Student: What chemical problem does this site on the Streptomyces CSD domain-containing protein pose?

Tutor: Its strands expose aromatic rings among charged side chains, so a binder has to cover greasy surface without stranding charges. All structures and effects here come from prediction and may not reflect real binding.

Student: The target is: MDNRTTGFVKSFNRRAGYGFVLPVGSEEPVFFRAEDVEGGVRALSEGQQLSFVLVLGEGRFEARELRT

The starting design, a 93-residue minibinder, is: MSAEEIEKEAEKLLVILKKNSPSLSEDELFEIAVERLRKYSLRTLRAFFSYVYNAFERRQAFIKDPEEVKFYEVMMMAAMEAIHEKERELAAQ

In silico complex, binder last:
Amino acid sequence: MDNRTTGFVKSFNRRAGYGFVLPVGSEEPVFFRAEDVEGGVRALSEGQQLSFVLVLGEGRFEARELRT
Amino acid sequence: MSAEEIEKEAEKLLVILKKNSPSLSEDELFEIAVERLRKYSLRTLRAFFSYVYNAFERRQAFIKDPEEVKFYEVMMMAAMEAIHEKERELAAQ
Repeated sequence: MDNRTTGFVKSFNRRAGYGFVLPVGSEEPVFFRAEDVEGGVRALSEGQQLSFVLVLGEGRFEARELRT
Repeated sequence: MSAEEIEKEAEKLLVILKKNSPSLSEDELFEIAVERLRKYSLRTLRAFFSYVYNAFERRQAFIKDPEEVKFYEVMMMAAMEAIHEKERELAAQ
């Protein structure tokens, strides 16, 4: 079963290599790492729509397998 | 450090960095935060991340200042970078 979520890039710090996405219908941003963005982050921008898998980490959700 | 000591240390660090943040760029704040976190053990760094994350989660519905939201985001990013640095160091041993 495909458990992908749709959302938008809320913020992304290119130098640090981390950011947050905001799932559609949610007010809680979800953490992501640049290395988890498939195809890389060169063209990634705030507000861009993408899909991702929510993974429960150490007491928090993280976004993985992010696709634009 | 005990859980209580870790929370007190995290709170002190956040207060210091937040006080200085208006005079710093986002990148400067990130680098300073990572540098200050390097001295802590992996266990302490993970607890620090959880503390910051929970503090932000509790407050995000009430935070109206975009700069304050950015501050917490940068702190979480810095903690995660420090954790990854420590993990890489330990893996190399």

Round 1 changes binder glutamate 26 to threonine and tyrosine 53 to lysine. The start has no reliable placement on the target, so their contacts are unknown. Does predicted binding get worse or better?

Tutor: Worse, most likely. The variant cannot be placed either, so contacts offer no explanation. The start remains the working design.

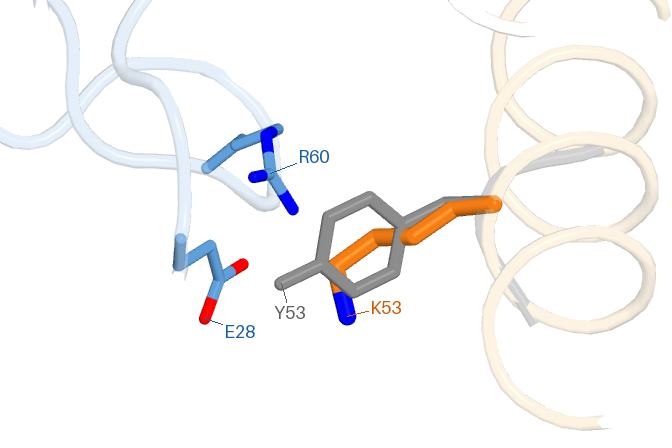
Binder tyrosine 53 to lysine near target Glu28 and Arg60, with the old binder laid onto the new pose, the old side chain gray, the new orange and target residues blue. Dashes in these pictures mark polar contacts in a single prediction; the text counts only contacts that most of the models share.

Student: In round 2, do glutamate 26 to proline and lysine 70 to isoleucine reduce the binder's predicted affinity?

Tutor: Yes, they reduce it. The pose stays uncertain. Proline may disturb helix 2, but its effect is not isolated.

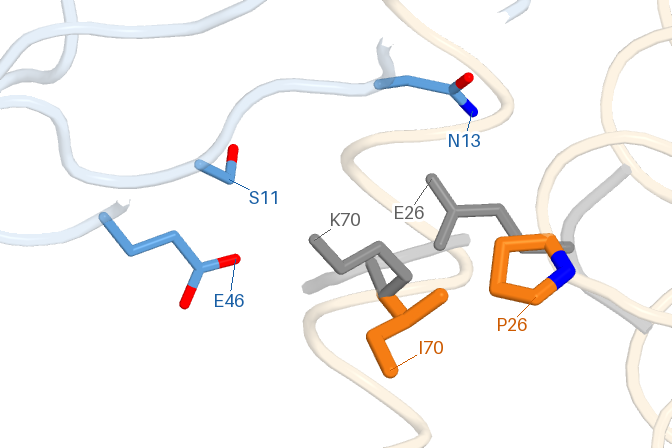
Binder glutamate 26 to proline and lysine 70 to isoleucine, with target Ser11, Asn13 and Glu46.

Student: Round 3 changes phenylalanine 49 to tryptophan and glutamate 73 to aspartate. Would this binder be expected to bind less well than the working design?

Tutor: Yes, less well. Both keep their chemical class, and there is no dependable pose to explain the loss.

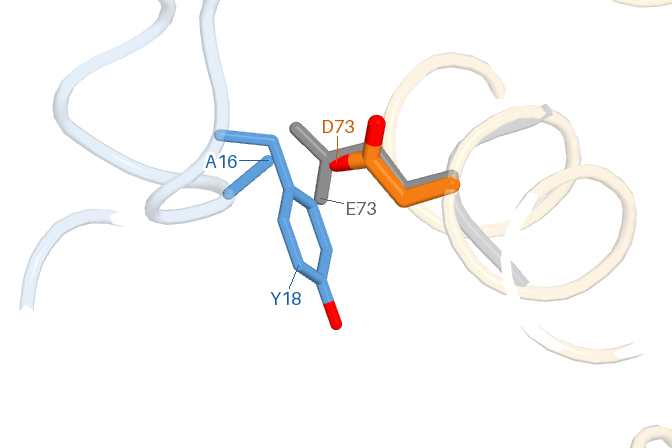
Binder glutamate 73 to aspartate near target Ala16 and Tyr18, with the old binder laid onto the new pose.

Student: In round 4, does methionine 80 to glutamate, in binder helix 4, weaken the modelled interaction?

Tutor: Yes, it weakens it. Charge may be unwelcome there, though the placement is still unresolved.

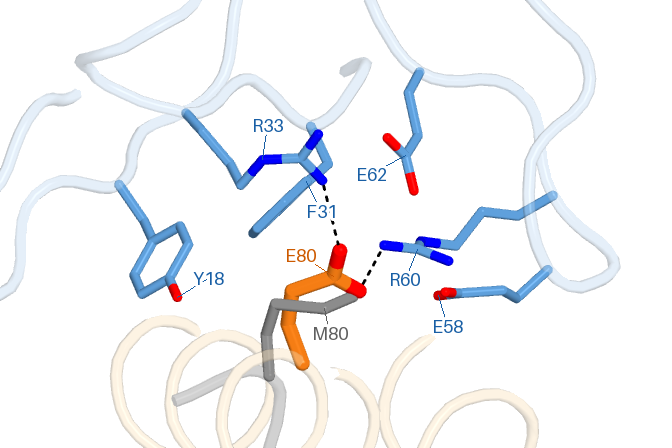
Binder methionine 80 to glutamate, with target Tyr18, Phe31, Arg33 and Arg60.

Student: Round 5 changes binder glutamate 31 to aspartate and methionine 80 to alanine. Is predicted binding worse or better?

Tutor: Better, most likely, and both enter the working design. A clear pose appears: binder Asp31, in helix 2, forms a salt bridge with target Arg15, and Ala80 rests against target Tyr18 and Phe31. A small side chain may let helix 4 approach those rings, though either substitution could be responsible.

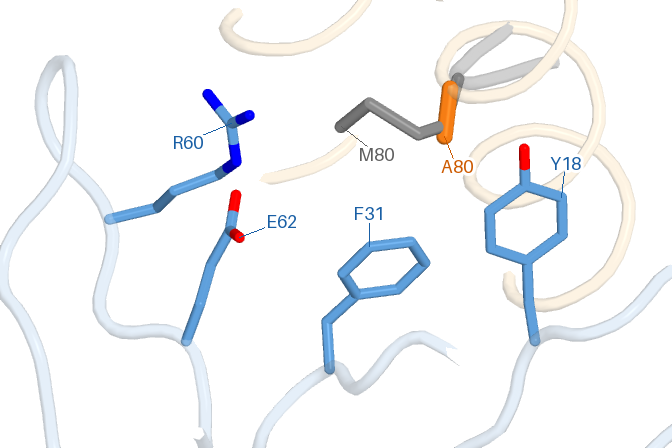
Binder methionine 80 to alanine, with target Tyr18, Phe31, Arg60 and Glu62.

Student: Round 6 changes glutamate 73 to alanine and histidine 84 to tyrosine, in helix 4. Glu73 has a salt bridge to target Lys10, a hydrogen bond to Ser11 and contact with Phe20; His84 grazes target Tyr18 and Arg33. Does predicted affinity fall?

Tutor: Yes, sharply. The pose becomes uncertain. Losing the carboxylate that pairs with target Lys10 seems the likelier cause.

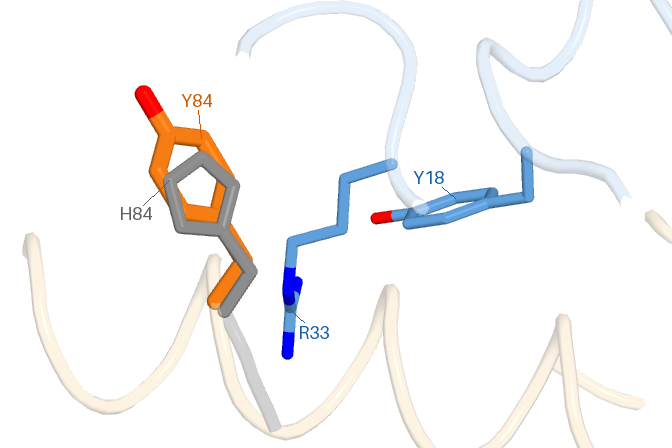
Binder histidine 84 to tyrosine near target Tyr18 and Arg33, with the variant laid onto the earlier pose.

Student: Round 7 changes phenylalanine 49 and tyrosine 53 to glutamate. Both rings, in helix 3, lie against target Arg60. Would the variant be expected to bind less well?

Tutor: Yes, far less well, with no settled placement. Aromatic faces can cradle arginine, and opposite charge apparently cannot replace that packing.

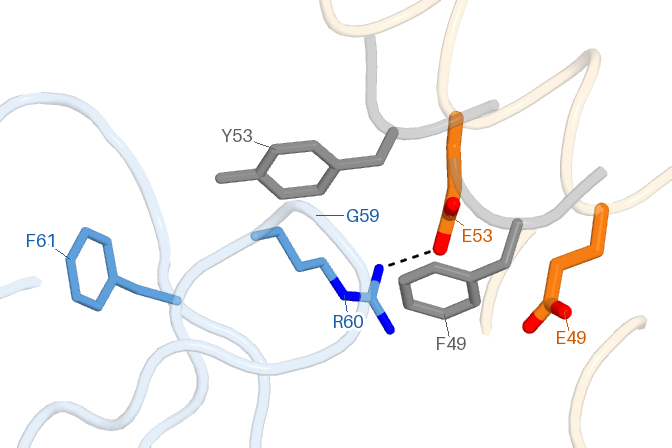
Binder phenylalanine 49 and tyrosine 53 to glutamate, with target Gly59, Arg60 and Phe61.

Student: Round 8 changes methionine 77 to phenylalanine. Met77, in helix 4, nestles against target Asn13, Tyr18 and Phe20. Does the modelled interaction weaken?

Tutor: Yes, it weakens, and the pose is no longer reliable. A rigid ring may not fit where flexible methionine does.

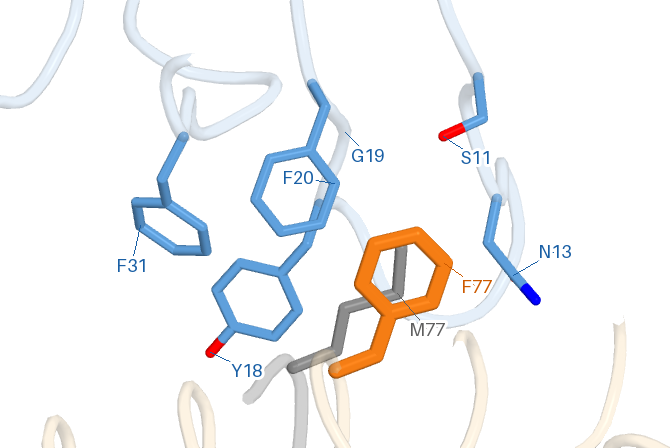
Binder methionine 77 to phenylalanine, with target Asn13, Tyr18, Phe20 and Phe31.

Student: Round 9 pairs methionine 77 to phenylalanine with alanine 61 to proline. Binder Ala61 has no consistent target contact. Is predicted binding worse or better?

Tutor: Worse, most likely, again without a clear pose. Proline, which tends to break helices, does not rescue the phenylalanine.

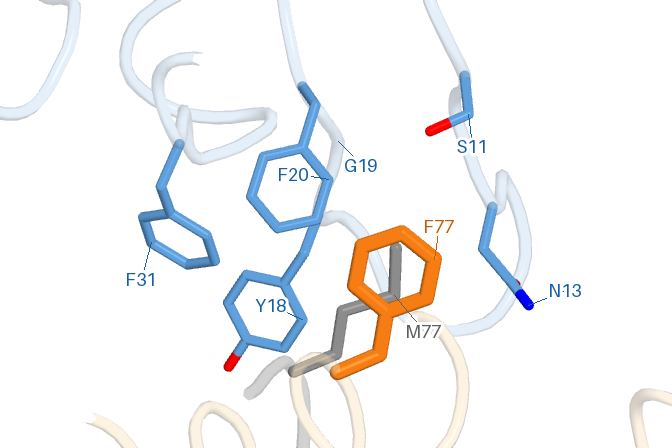
Binder methionine 77 to phenylalanine, with target Ser11, Asn13, Tyr18 and Phe20.

Student: Round 10 changes glutamine 60 to arginine and glutamate 81 to tryptophan. Gln60, in helix 3, brushes target Glu27, Glu28 and Pro29; Glu81, in helix 4, leans on target Tyr18 and hydrogen bonds to it. Does this reduce predicted affinity?

Tutor: Yes, greatly, and the placement becomes doubtful. Arginine looks compatible with the nearby acids, so I suspect the lost hydrogen bond or tryptophan's bulk, but neither substitution is isolated.

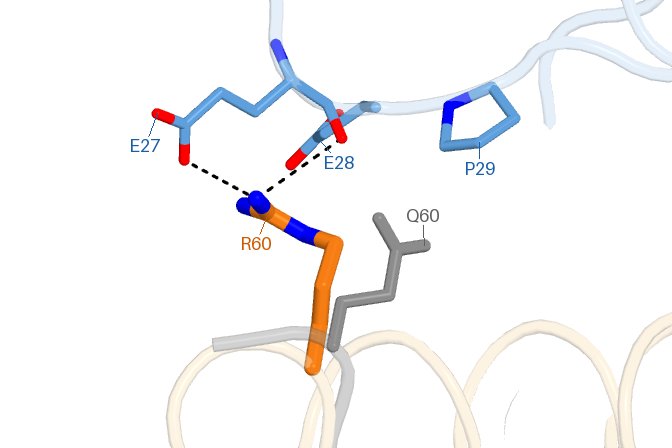
Binder glutamine 60 to arginine, with target Glu27, Glu28 and Pro29.

Student: Round 11 changes glutamate 73 to arginine and alanine 80 to threonine. Glu73 meets target Lys10, Ser11 and Phe20, and Ala80 meets target Tyr18 and Phe31. Would this be expected to bind less well?

Tutor: Yes, far less well. No trustworthy pose remains. Arginine could repel target Lys10, and branched threonine could crowd the rings.

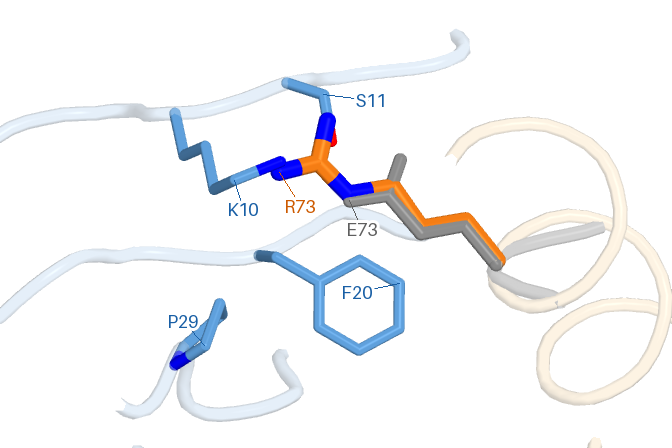
Binder glutamate 73 to arginine near target Lys10, Ser11, Phe20 and Pro29, with the variant laid onto the earlier pose.

Student: Round 12 changes glutamine 60 to threonine, beside the target's Glu27 loop, and alanine 80 to leucine, against target Tyr18 and Phe31. Does the modelled interaction weaken?

Tutor: Yes, severely, leaving the pose unresolved. Leucine may be too large there, as methionine, glutamate and threonine may be, although binder Thr60 could contribute.

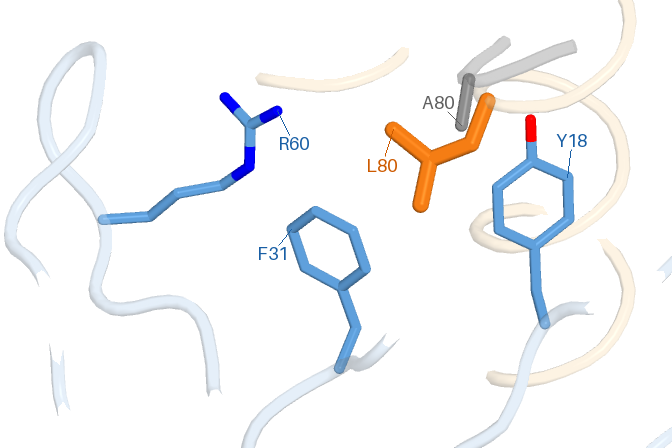
Binder alanine 80 to leucine, with target Tyr18, Phe31 and Arg60.

Student: Round 13 changes binder aspartate 27 to glutamate, in helix 2. Asp27 hydrogen bonds to target Asn13 and lies against Arg15 in a salt bridge. Is predicted binding worse or better?

Tutor: Worse, most likely, with an uncertain placement. The charge is unchanged, so the longer chain probably misaligns those polar contacts.

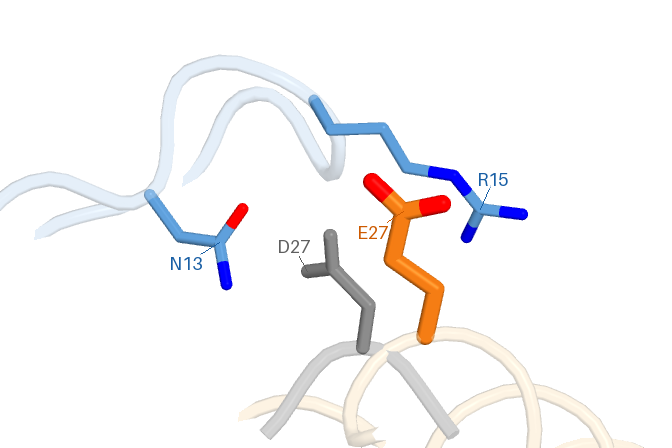
Binder aspartate 27 to glutamate, with target Asn13 and Arg15.

Student: Round 14 changes asparagine 54 to glycine and histidine 84 to arginine. Asn54, in helix 3, has no lasting contact, and His84 skims target Tyr18 and Arg33. Does this reduce predicted affinity?

Tutor: No, it raises it greatly, and both join the working design. Gly54 only grazes target Arg60, and Arg84 target Tyr18, which explains little. Elsewhere, binder Tyr53 now packs against target Phe31 and hydrogen bonds to its backbone, and binder Asp27 gains a backbone hydrogen bond to target Arg15, while binder Met77 leaves target Phe20. Perhaps glycine lets helix 3 settle closer, but the credit belongs to the pair.

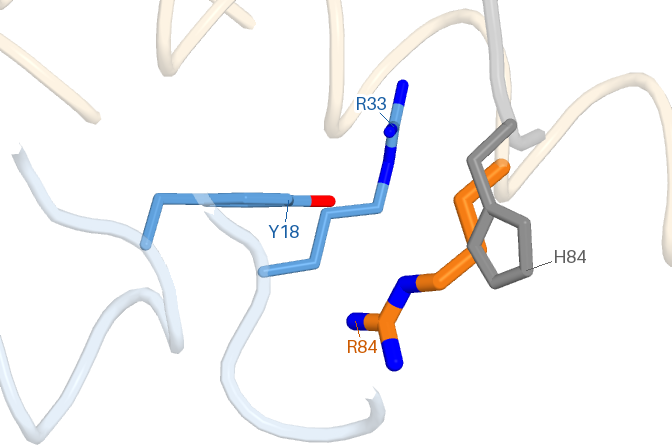
Binder histidine 84 to arginine, with target Tyr18 and Arg33.

Student: Round 15 changes glutamate 57 to glutamine, in helix 3. Glu57 lightly contacts target Arg60. Would this be expected to bind less well than the working design?

Tutor: No, it is predicted to bind better, and it is kept. Gln57 hydrogen bonds to the backbone of target Pro29, and binder Phe56 gains contact with target Phe20. The amide can donate a hydrogen bond where a carboxylate cannot, and removing charge probably helps beside that acidic loop.

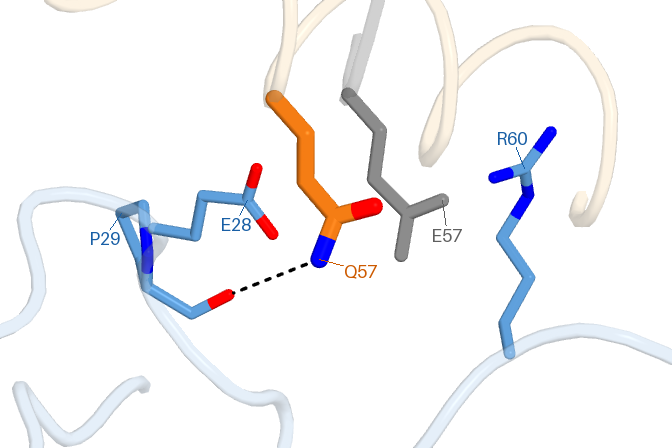
Binder glutamate 57 to glutamine, with target Glu28, Pro29 and Arg60.

Student: Round 16 changes phenylalanine 30 to arginine and glutamate 81 to isoleucine. Phe30, in helix 2, covers target Ala16, and Glu81 has its packing and hydrogen bond with target Tyr18. Does the modelled interaction weaken?

Tutor: Yes, greatly, and no clear pose survives. Isoleucine's side chain cannot make that bond, and arginine puts charge on a nonpolar contact. Either could be the cause.

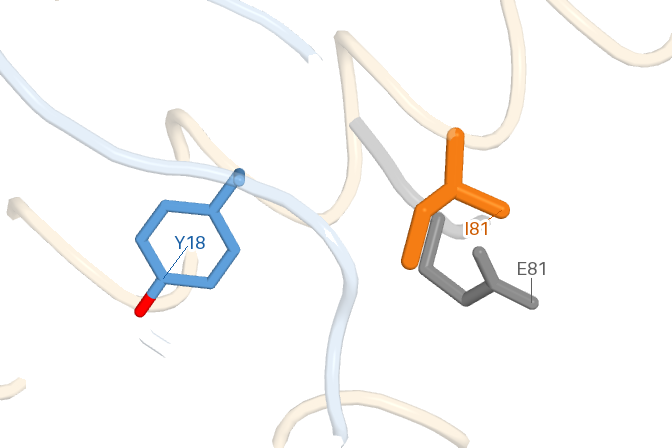
Binder glutamate 81 to isoleucine, with target Tyr18.

Student: Round 17 changes binder aspartate 27 and glutamine 60 to tyrosine. Asp27 hydrogen bonds to target Asn13 and holds Arg15 through packing and a backbone hydrogen bond. Gln60 now bonds to the backbone of target Glu27 and touches Pro29. Is predicted binding worse or better?

Tutor: Better, most likely, and both are kept. Tyr27 lies against target Arg15 and Ala16, and Tyr60 spans target Lys10, Leu22, Glu27 and Pro29. Binder Arg46 gains packing and a salt bridge with target Glu58, and binder Gln57 reaches target Glu28, while binder Asp31 loses its bridge to target Arg15. Broader packing plausibly outweighs the lost polar bonds, though neither tyrosine is tried alone.

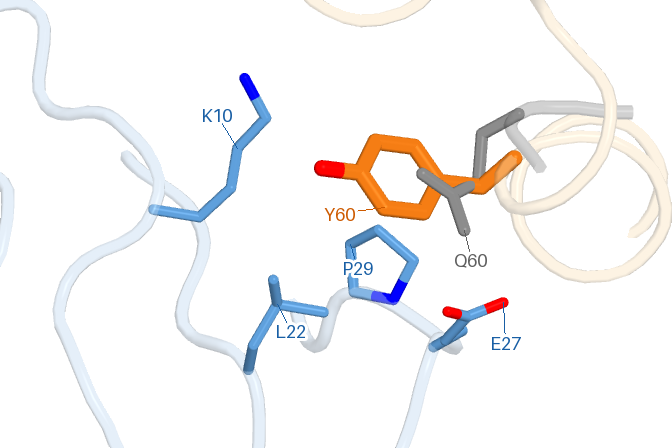
Binder glutamine 60 to tyrosine, with target Lys10, Leu22, Glu27 and Pro29.

Student: Which design is best overall?

Tutor: That one, with a confidently modelled interface and far better predicted binding than the start. It carries Tyr27, Asp31, Gly54, Gln57, Tyr60, Ala80 and Arg84: MSAEEIEKEAEKLLVILKKNSPSLSEYELFDIAVERLRKYSLRTLRAFFSYVYGAFQRRYAFIKDPEEVKFYEVMMMAAAEAIREKERELAAQ

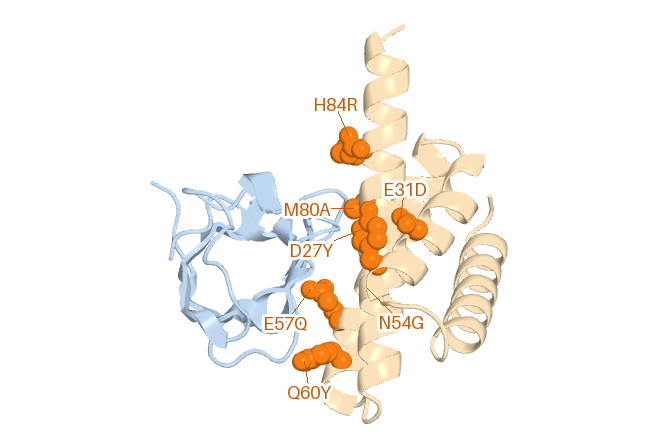
The final complex, with the target pale blue, the binder pale orange and side chains that differ from the start as orange spheres.

Student: What does this target want from a binder?

Tutor: The predictions favor covering target Tyr18, Phe20 and Phe31 with helices 3 and 4, using aromatics at binder positions 49, 53 and 56, methionines at 76 and 77, and a small alanine at 80. Around that patch they favor well-placed polar groups: Glu73 for target Lys10 and Ser11, Glu81 for target Tyr18, and neutral Gln57 for the backbone of target Pro29. At the edges, binder Tyr27, Phe30 and Tyr60 lay rings against the target's loops.

Only Gln57 is isolated as a gain. Binder Gly54 and Arg84 are favored as a pair despite their faint contacts, and the case for positions 56 and 76 rests on contacts alone.

In the binder, the predictions argue against phenylalanine at 77 and glutamate at 27 or 80. Less certainly, since the substitutions come in pairs, they disfavor other larger residues at 80, acids at 49 and 53, and replacing Glu73 or Glu81.